# Designing a minibinder for an AbiEii/AbiGii family nucleotidyl transferase

The target is a nucleotidyl transferase of the AbiEii/AbiGii toxin family, from Bacteroidales.

Target sequence: MNLHYETVSPLLKETLQKLVNSPIFKDFTLIGGTCLSLQLGHRRSIDIDLFTDIDYGTMNTKEMKEFIQRSFPYSENTDSLDTSALGYTLYMEDSPIDKIKVDFFYTEKFIFPIQEIDHIRIADIREIAAMKLSAITEEEPRQKDFWDIHELNEKYL

Starting binder sequence: RRTLYKLIAELEDMLKDIDDDVTEEDIDDLYDDIKRMVKRRISEFEDDEYKEKAYKVVDDFLRDLYKKIKKRYRRRRRRR

Here is the predicted structure of the unmutated complex.
Amino acid sequence: MNLHYETVSPLLKETLQKLVNSPIFKDFTLIGGTCLSLQLGHRRSIDIDLFTDIDYGTMNTKEMKEFIQRSFPYSENTDSLDTSALGYTLYMEDSPIDKIKVDFFYTEKFIFPIQEIDHIRIADIREIAAMKLSAITEEEPRQKDFWDIHELNEKYL
Amino acid sequence: RRTLYKLIAELEDMLKDIDDDVTEEDIDDLYDDIKRMVKRRISEFEDDEYKEKAYKVVDDFLRDLYKKIKKRYRRRRRRR
């Protein structure tokens, strides 16, 4: 399977590759809109969602923070890994028009087997479909949620 | 919180393989439980237009998934 890298910016691709090639992030899996866009190719995506299903509180936030500061010295964060039990958000900007957000969060155990493509741990399409369908019933949907569910019906089913 | 998520995943898992002890009634009951939960949750939205759009999108997906599961079940039943 070939990932649709045309759906993401060069900054996003480079950031994702640098993170997933580090052993510090070995337990993180790509999920969310970018996971879906890379697999289906249906729309552009500008965020990286990296979820881990390891035991809550066992994320090595000190090593993660140090790696990020060393590897992305111009990045800004809006959270502190030291104070957030749920996760960490990183903002990266290469230019005024090339900006991304990276989230690192805990999740419950993944139900479907995790794929590895181009050295990236990627969630199963079925996982993303269940996630999106459940989420749309809990809060008013965003326009991209309707697009994502439609494309899942067309390309996955 | 994750209950609907897990039920949908259970139905999706049947796209690949349906366990021998699963009956047609089990499939229908799972589908009906998912639809009931979806309808209940969406009914709590205040905007009727969003309710209609959200329900249609989710219902269309679930219906198509269910049809594929039932087709697979009928093929398995012929081998019995």
């Amino acid at each position: 399977m070939n990932l649709h890298y045309e759906t993401v910016s060069p900054l996003l691709k480079e950031t994702l590759q640098k993170l997933v090639n580090s052993p510090i992030f070995k337990d993180f899996t790509l999920i969310g809109g970018t996971c879906l866009s890379l697999q289906l190719g249906h729309r552009r995506s500008i965020d990286i969602d990296l979820f881990t299903d390891i035991d809550y509180g066992t994320m090595n936030t000190k090593e993660m923070k140090e790696f990020i500061q060393r590897s992305f010295p111009y990045s800004e964060n809006t959270d502190s890994l030291d104070t957030s039990a749920l996760g960490y958000t990183l903002y990266m900007e290469d230019s005024p028009i090339d900006k991304i957000k990276v989230d690192f969060f805990y999740t419950e155990k993944f139900i479907f087997p995790i794929q590895e493509i181009d050295h990236i741990r990627i969630a199963d399409i079925r996982e993303i479909a269940a996630m999106k369908l459940s989420a749309i019933t809990e809060e008013e949907p965003r326009q991209k949620d309707f697009w994502d569910i439609h494309e899942l019906n067309e390309k996955y089913l | 919180r994750r209950t609907l998520y897990k039920l949908i995943a259970e139905l999706e898992d049947m796209l690949k393989d349906i366990d021998d002890d699963v009956t047609e009634e089990d499939i229908d009951d799972l589908y009906d439980d998912i639809k009931r939960m979806v309808k209940r949750r969406i009914s709590e939205f205040e905007d009727d237009e969003y309710k209609e759009k959200a329900y249609k999108v989710v219902d269309d997906f679930l219906r198509d998934l269910y049809k594929k599961i039932k087709k697979r079940y009928r093929r398995r039943r012929r081998r019995r």

All structures and changes in binding described here come from computation, not experiment.

## 1. L4R and I8V

With L4R and I8V in the binder's first helix, predicted affinity decreases sharply. L4 originally rests against target T137, and I8 against target A130 and L133; the variant has no reliably modelled binding position. Adding charge and shortening a hydrophobic side chain could each disturb this fit. The starting design remains the reference, as mutations are carried forward only when they improve on it.

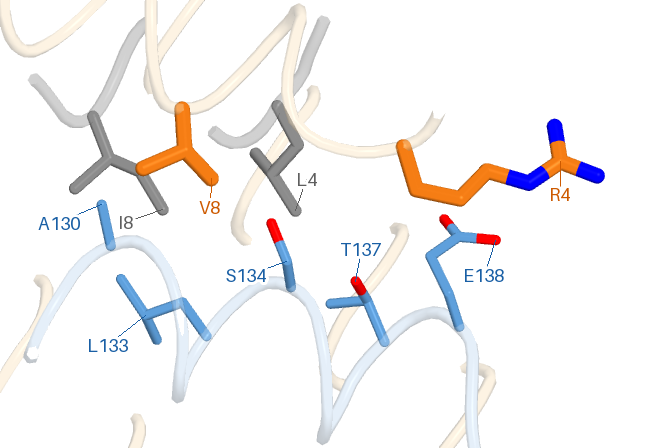
L4R and I8V near target A130, L133 and T137, with old side chains gray, new ones orange and target residues blue. Only one of the repeated predictions is pictured each time, with dashes for its possible hydrogen bonds; a bond that most other predictions lack is treated as absent in the text.

## 2. R2K and K68Q

R2K with K68Q leaves predicted affinity essentially unchanged. Binder R2, in the opening loop, forms a salt bridge with target E108, whereas lysine finds no lasting partner. In the third helix, Q68 preserves the contact of K68 with target L157, including a hydrogen bond to its backbone. Neither the salt bridge nor the charge at 68 seems essential.

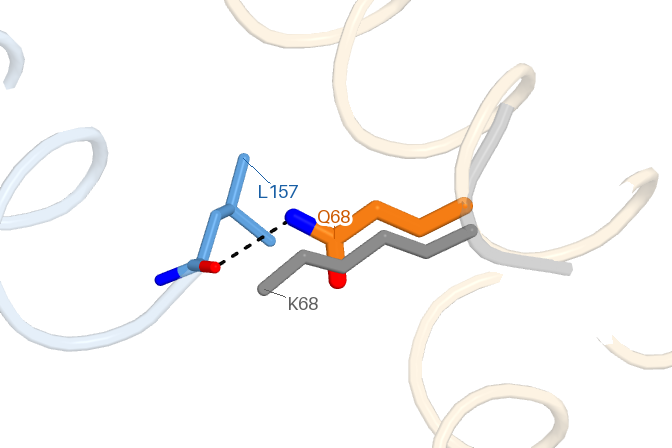
K68Q beside target L157.

## 3. L15Q and F45W

Combining L15Q and F45W is expected to have little effect on affinity. In the first helix, glutamine replaces leucine's nonpolar contact with target Y156 by a hydrogen bond. Binder F45, in the loop between the second and third helices, lies along target T137 to E140. Tryptophan covers similar ground, reaches P141 and hydrogen-bonds to the T137 backbone.

Elsewhere, the binder gains contact with target S134 and F146, but its Y50 and K68 disengage and its D47 approaches the like-charged target E140. Gains and losses may cancel.

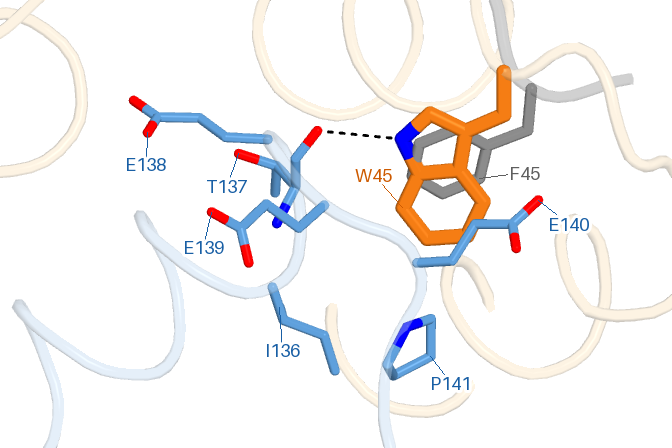
F45W beside target residues I136 to P141.

## 4. R2K and F45N

R2K paired with F45N is expected to reduce affinity greatly. The binder cannot be placed with confidence. Since R2K was tolerated in variant 2, suspicion falls on F45N: a small polar amide probably cannot replace an aromatic ring along target T137 to E140.

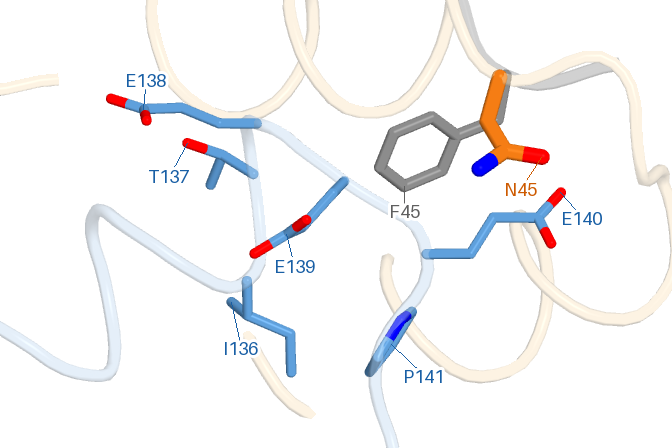
F45N near target I136 to P141, with the variant laid onto the reference pose.

## 5. L15Y

Predicted affinity falls steeply with L15Y alone. Leucine sits against target Y156, while tyrosine only grazes Y156 and L157. Because glutamine was tolerated here in variant 3, the difficulty is probably the ring's bulk and rigidity rather than its polar hydroxyl.

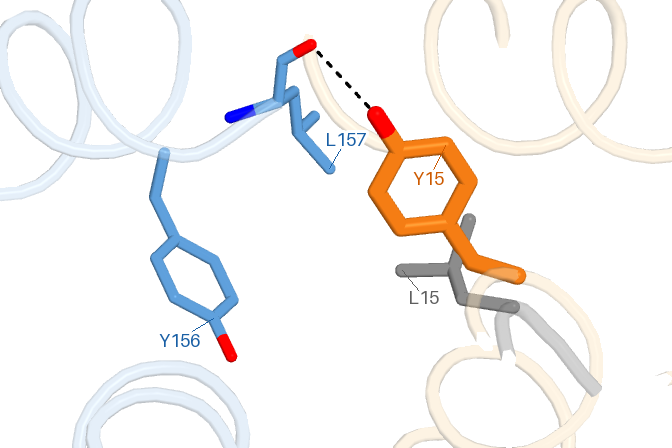
L15Y near target Y156 and L157.

## 6. L65A

L65A, in the third helix, brings a large decrease in predicted affinity. Binder L65 makes a hydrophobic contact with target L157, and with alanine the modelled complex becomes uncertain. A methyl group is presumably too short to maintain that contact, and may also support the binder's fold less well.

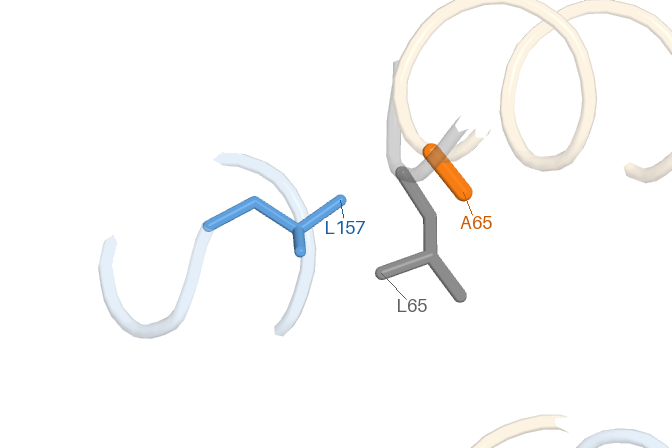
L65A near target L157, with the variant overlaid on the reference pose.

## 7. A9W and R41H

Together, A9W and R41H are expected to reduce affinity severely. Binder A9 fits against target I111 and F112, while R41, in the second helix, touches target T137 and forms a salt bridge with E138. No dependable arrangement emerges for the variant. Tryptophan may crowd a space suited to alanine, but its effect cannot be separated from that of histidine.

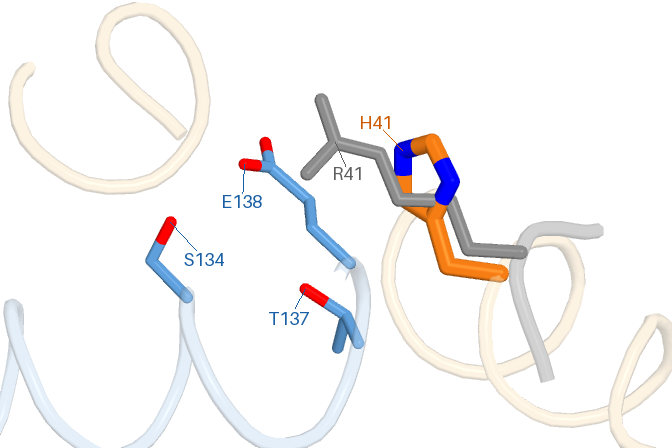
R41H near target S134, T137 and E138.

## 8. K16P

On introducing K16P, predicted affinity drops sharply. Binder K16 only brushes target R126, so a lost contact hardly explains why the binding position becomes uncertain. Proline lacks a backbone hydrogen-bond donor and probably distorts the first helix, next to the interface residue L15.

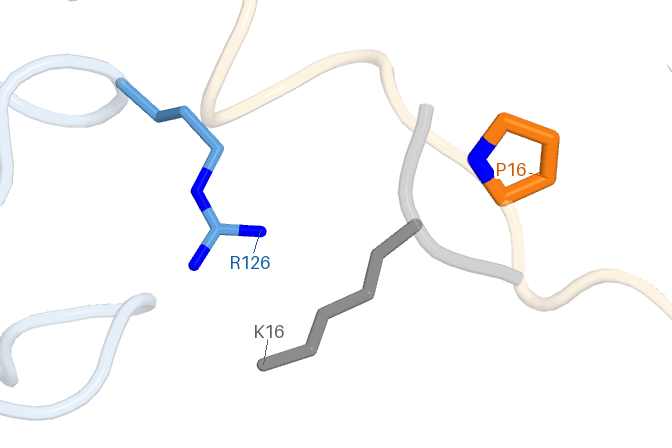
K16P near target R126, with the variant superimposed on the reference pose.

## 9. R2L and V58A

The pair R2L and V58A lowers predicted affinity greatly. The reference has R2 paired with target E108 and V58, in the third helix, against target L133; the variant's placement is unresolved. Variant 2 managed without the salt bridge, so trimming V58 is a plausible cause, although leucine at 2 may contribute.

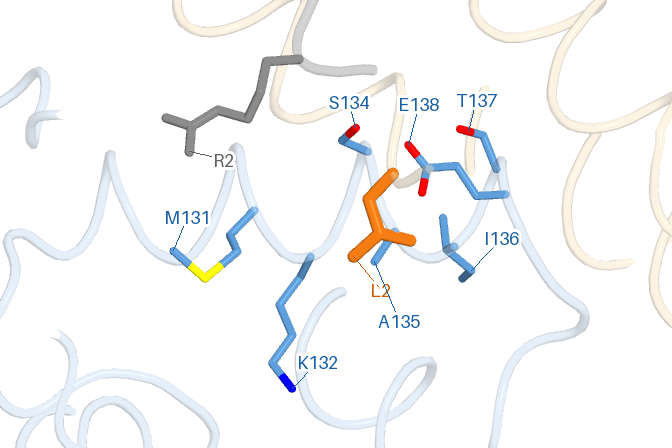
R2L with target M131, K132 and S134 to E138, the variant laid onto the reference pose.

## 10. K53R and A54T

With K53R and A54T in the third helix, predicted affinity increases. Arginine retains lysine's contact with target F146. Whereas A54 only skims target P141 and F146, the larger, branched threonine reaches I136, perhaps filling spare room. Binder K6 also gains a salt bridge with target E108. Neither mutation can be credited alone, and both enter the new reference.

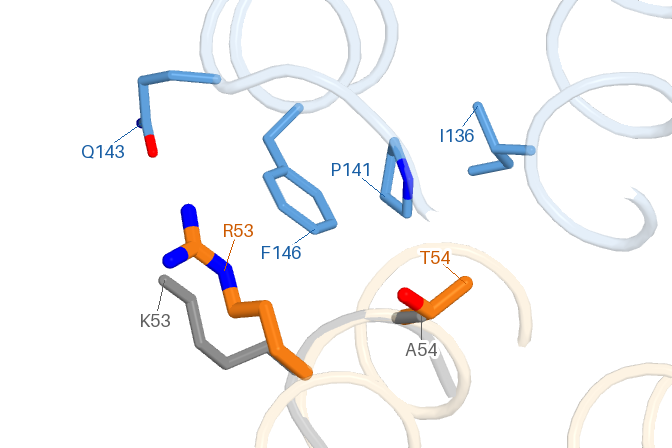
K53R and A54T near target I136, P141, Q143 and F146.

## 11. K16D

K16D leaves predicted affinity about level with the new reference and is not retained. Aspartate turns a glancing contact with target R126 into a salt bridge, but the cost of shedding water may offset the attraction. Tolerance of a charge reversal supports the idea that proline's problem here was the backbone.

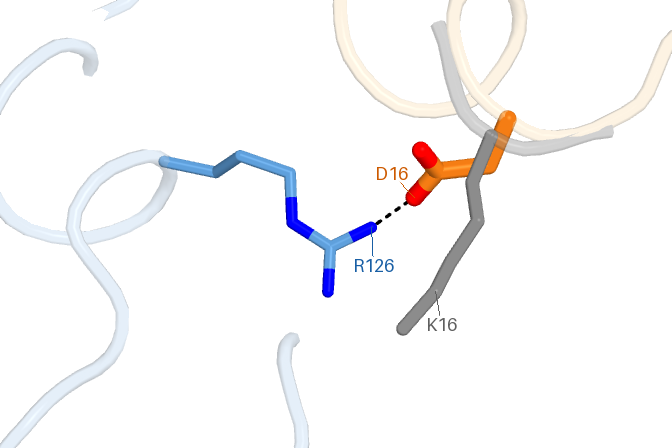
K16D beside target R126.

## 12. L65A

Applied to the reference containing R53 and T54, L65A is again expected to reduce affinity greatly. Shortening the leucine that meets target L157 once more leaves the complex poorly defined. The gain earlier in the third helix apparently cannot compensate.

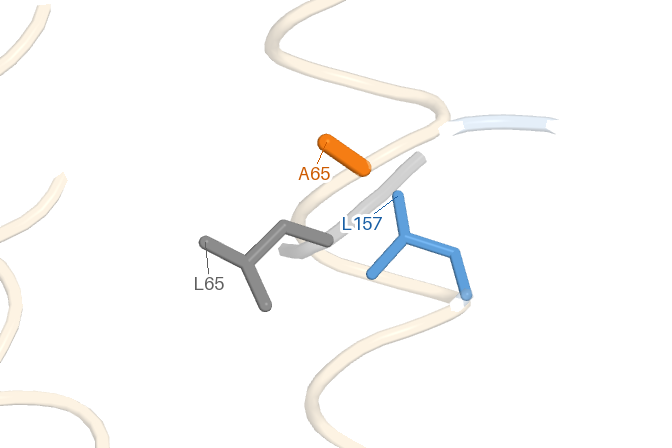
L65A near target L157, with the variant placed on the reference pose.

## 13. E12R and F45L

A large decrease in predicted affinity follows E12R with F45L. Binder E12 lies against target R126 and hydrogen-bonds to Y156, while F45 covers target T137, E139 and E140. The variant has no convincing binding position. Arginine could be repelled by R126, and leucine lacks a broad aromatic face, so either may be responsible.

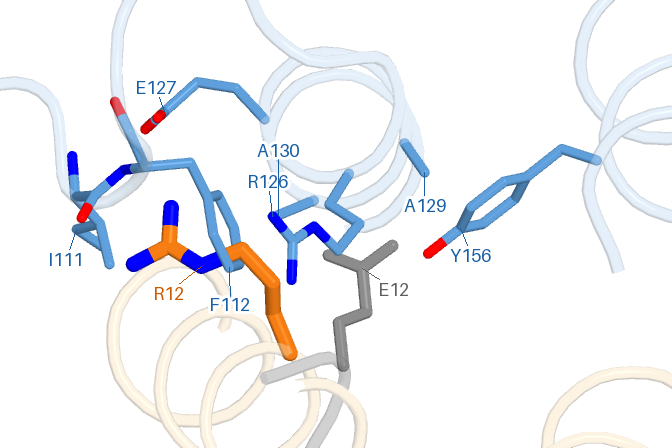
E12R near target R126 and Y156, with the variant overlaid on the reference pose.

## 14. E46V and F61A

E46V and F61A together cut predicted affinity drastically. The binder's loop residue E46 has only marginal contact with target E140, but F61, in the third helix, nestles among target L133, I149, L152, N153, Y156 and L157. The variant cannot be positioned reliably. Emptying this largely hydrophobic site is the likelier cause, though the mutations are not separated.

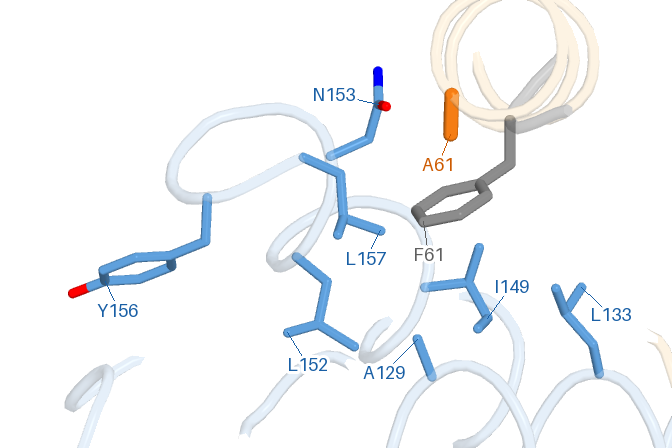
F61A near target L133, I149, L152 and Y156.

## 15. Y50R and F61S

Y50R combined with F61S is expected to reduce affinity by a wide margin. Binder Y50, early in the third helix, leans on target E140. Arginine might in principle pair with that glutamate, but no trustworthy complex is obtained. Small, polar serine is probably a poor substitute for the F61 ring, and losing Y50 may add to the cost.

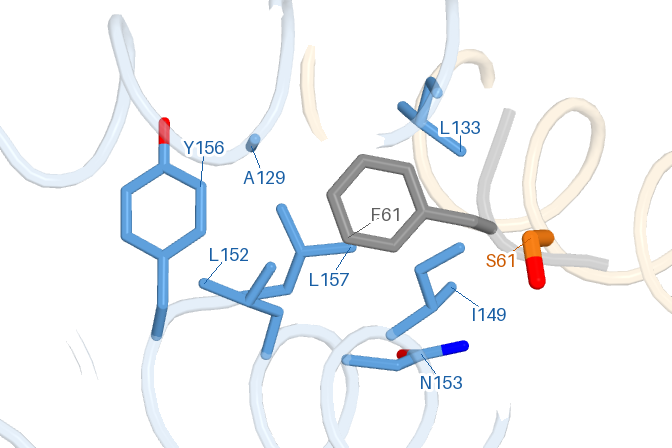
F61S near target L133, I149 and Y156, with the variant laid onto the reference pose.

## 16. Y5W and F61Y

With Y5W and F61Y, predicted affinity decreases greatly. Binder Y5, in the first helix, contacts target I111, A130 and M131 and hydrogen-bonds to E127; tryptophan instead skims S134, T137 and E138. Y61 holds no persistent target contact, and the binder's K6 salt bridge and E12 hydrogen bond disappear. The binder appears to shift, perhaps because one or both sites cannot accommodate a larger aromatic side chain.

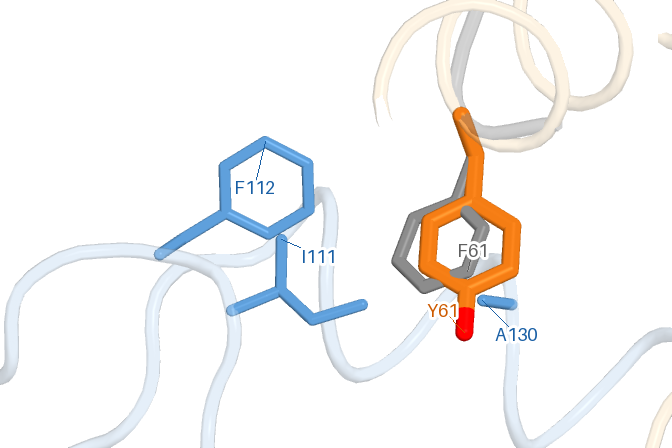
F61Y with target I111, F112 and A130, the old binder laid onto the new pose.

## 17. D47T and Y50E

Predicted affinity is far lower with D47T and Y50E. The backbone of the binder's loop residue D47 hydrogen-bonds to target E140, which Y50 also touches, and the variant's placement is doubtful. Glutamate at 50 would bring negative charge to an acidic loop, while threonine might reshape the binder's backbone.

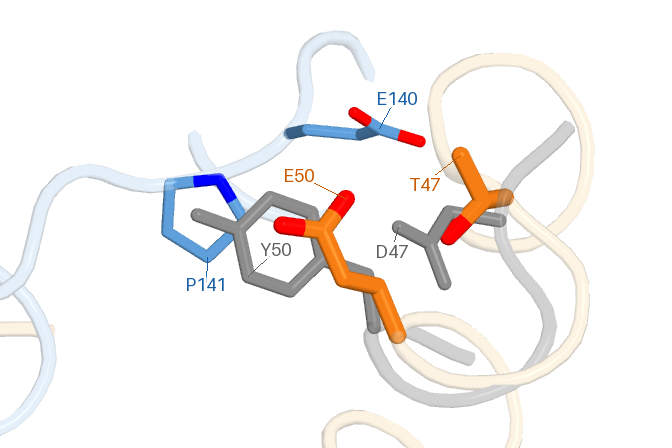
Y50E and D47T near target E140 and P141, with the variant superimposed on the reference pose.

## 18. D13L and F61L

D13L with F61L is expected to reduce affinity strongly. In the first helix, L13 keeps aspartate's contact with target F112 but forfeits the salt bridge to R126. L61 still meets target L133 and N153, yet no longer reaches I149, L152, Y156 or L157. Hydrogen bonds from binder E12 and D64 to target Y156 and N153 also vanish. Hydrophobicity alone seems insufficient at 61, though D13L may share the blame.

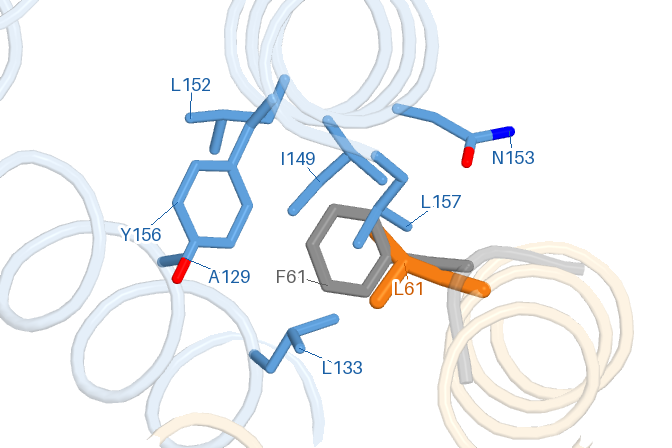
F61L near target L133, I149, N153 and Y156.

## 19. R41Q

R41Q is expected to enhance affinity. Glutamine gives up arginine's salt bridge with target E138 but stays against T137 and adds a hydrogen bond to it. Nearby, binder F45 and Y50 gain contact with target P141, and the E46 backbone hydrogen-bonds to target E140. The shorter side chain may let the two loops settle together. R41Q joins the reference.

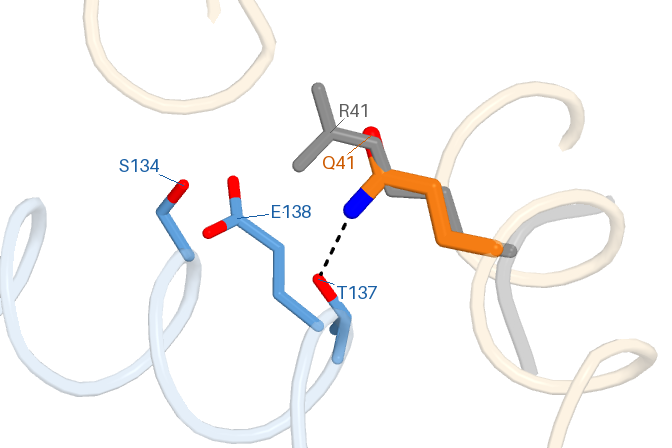
R41Q beside target S134, T137 and E138.

## What this target wants from a binder

The best design combines R41Q, K53R and A54T, and its predicted affinity is much higher than that of the starting design.

Final binder sequence: RRTLYKLIAELEDMLKDIDDDVTEEDIDDLYDDIKRMVKRQISEFEDDEYKERTYKVVDDFLRDLYKKIKKRYRRRRRRR

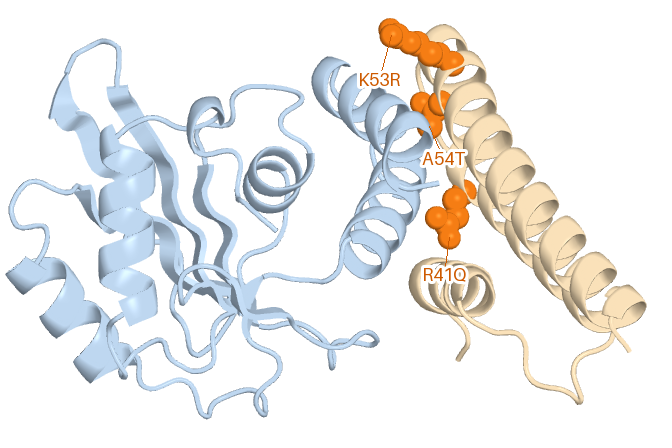
The final complex, with the target pale blue, the binder pale orange and side chains that differ from the start as orange spheres.

The predictions favor a closely fitted hydrophobic centre. Binder F61 occupies the site bounded by target L133, I149, L152 and Y156, supported by V58 against L133 and I136 and by L65 against L157. In the first helix, they favor keeping L4, Y5, I8 and A9 against the surface around target I111, A130 and T137, with E12 hydrogen-bonding to Y156. Position 15 suits leucine or glutamine. Apart from those at 15 and 65, these preferences rest on paired mutations.

Around target I136 to F146, the predictions favor glutamine at binder 41, a large aromatic at 45, tyrosine at 50, and R53 with T54. In the final model, R53 hydrogen-bonds to target Q143, and T54 meets I136 and P141.

They disfavor shrinking the hydrophobic anchors, enlarging snugly fitted residues, putting proline in the first helix and, more tentatively, placing like charges beside target R126 or E140. Salt bridges at binder positions 2, 16 and 41 appear to matter less than side chains that match the target's shape.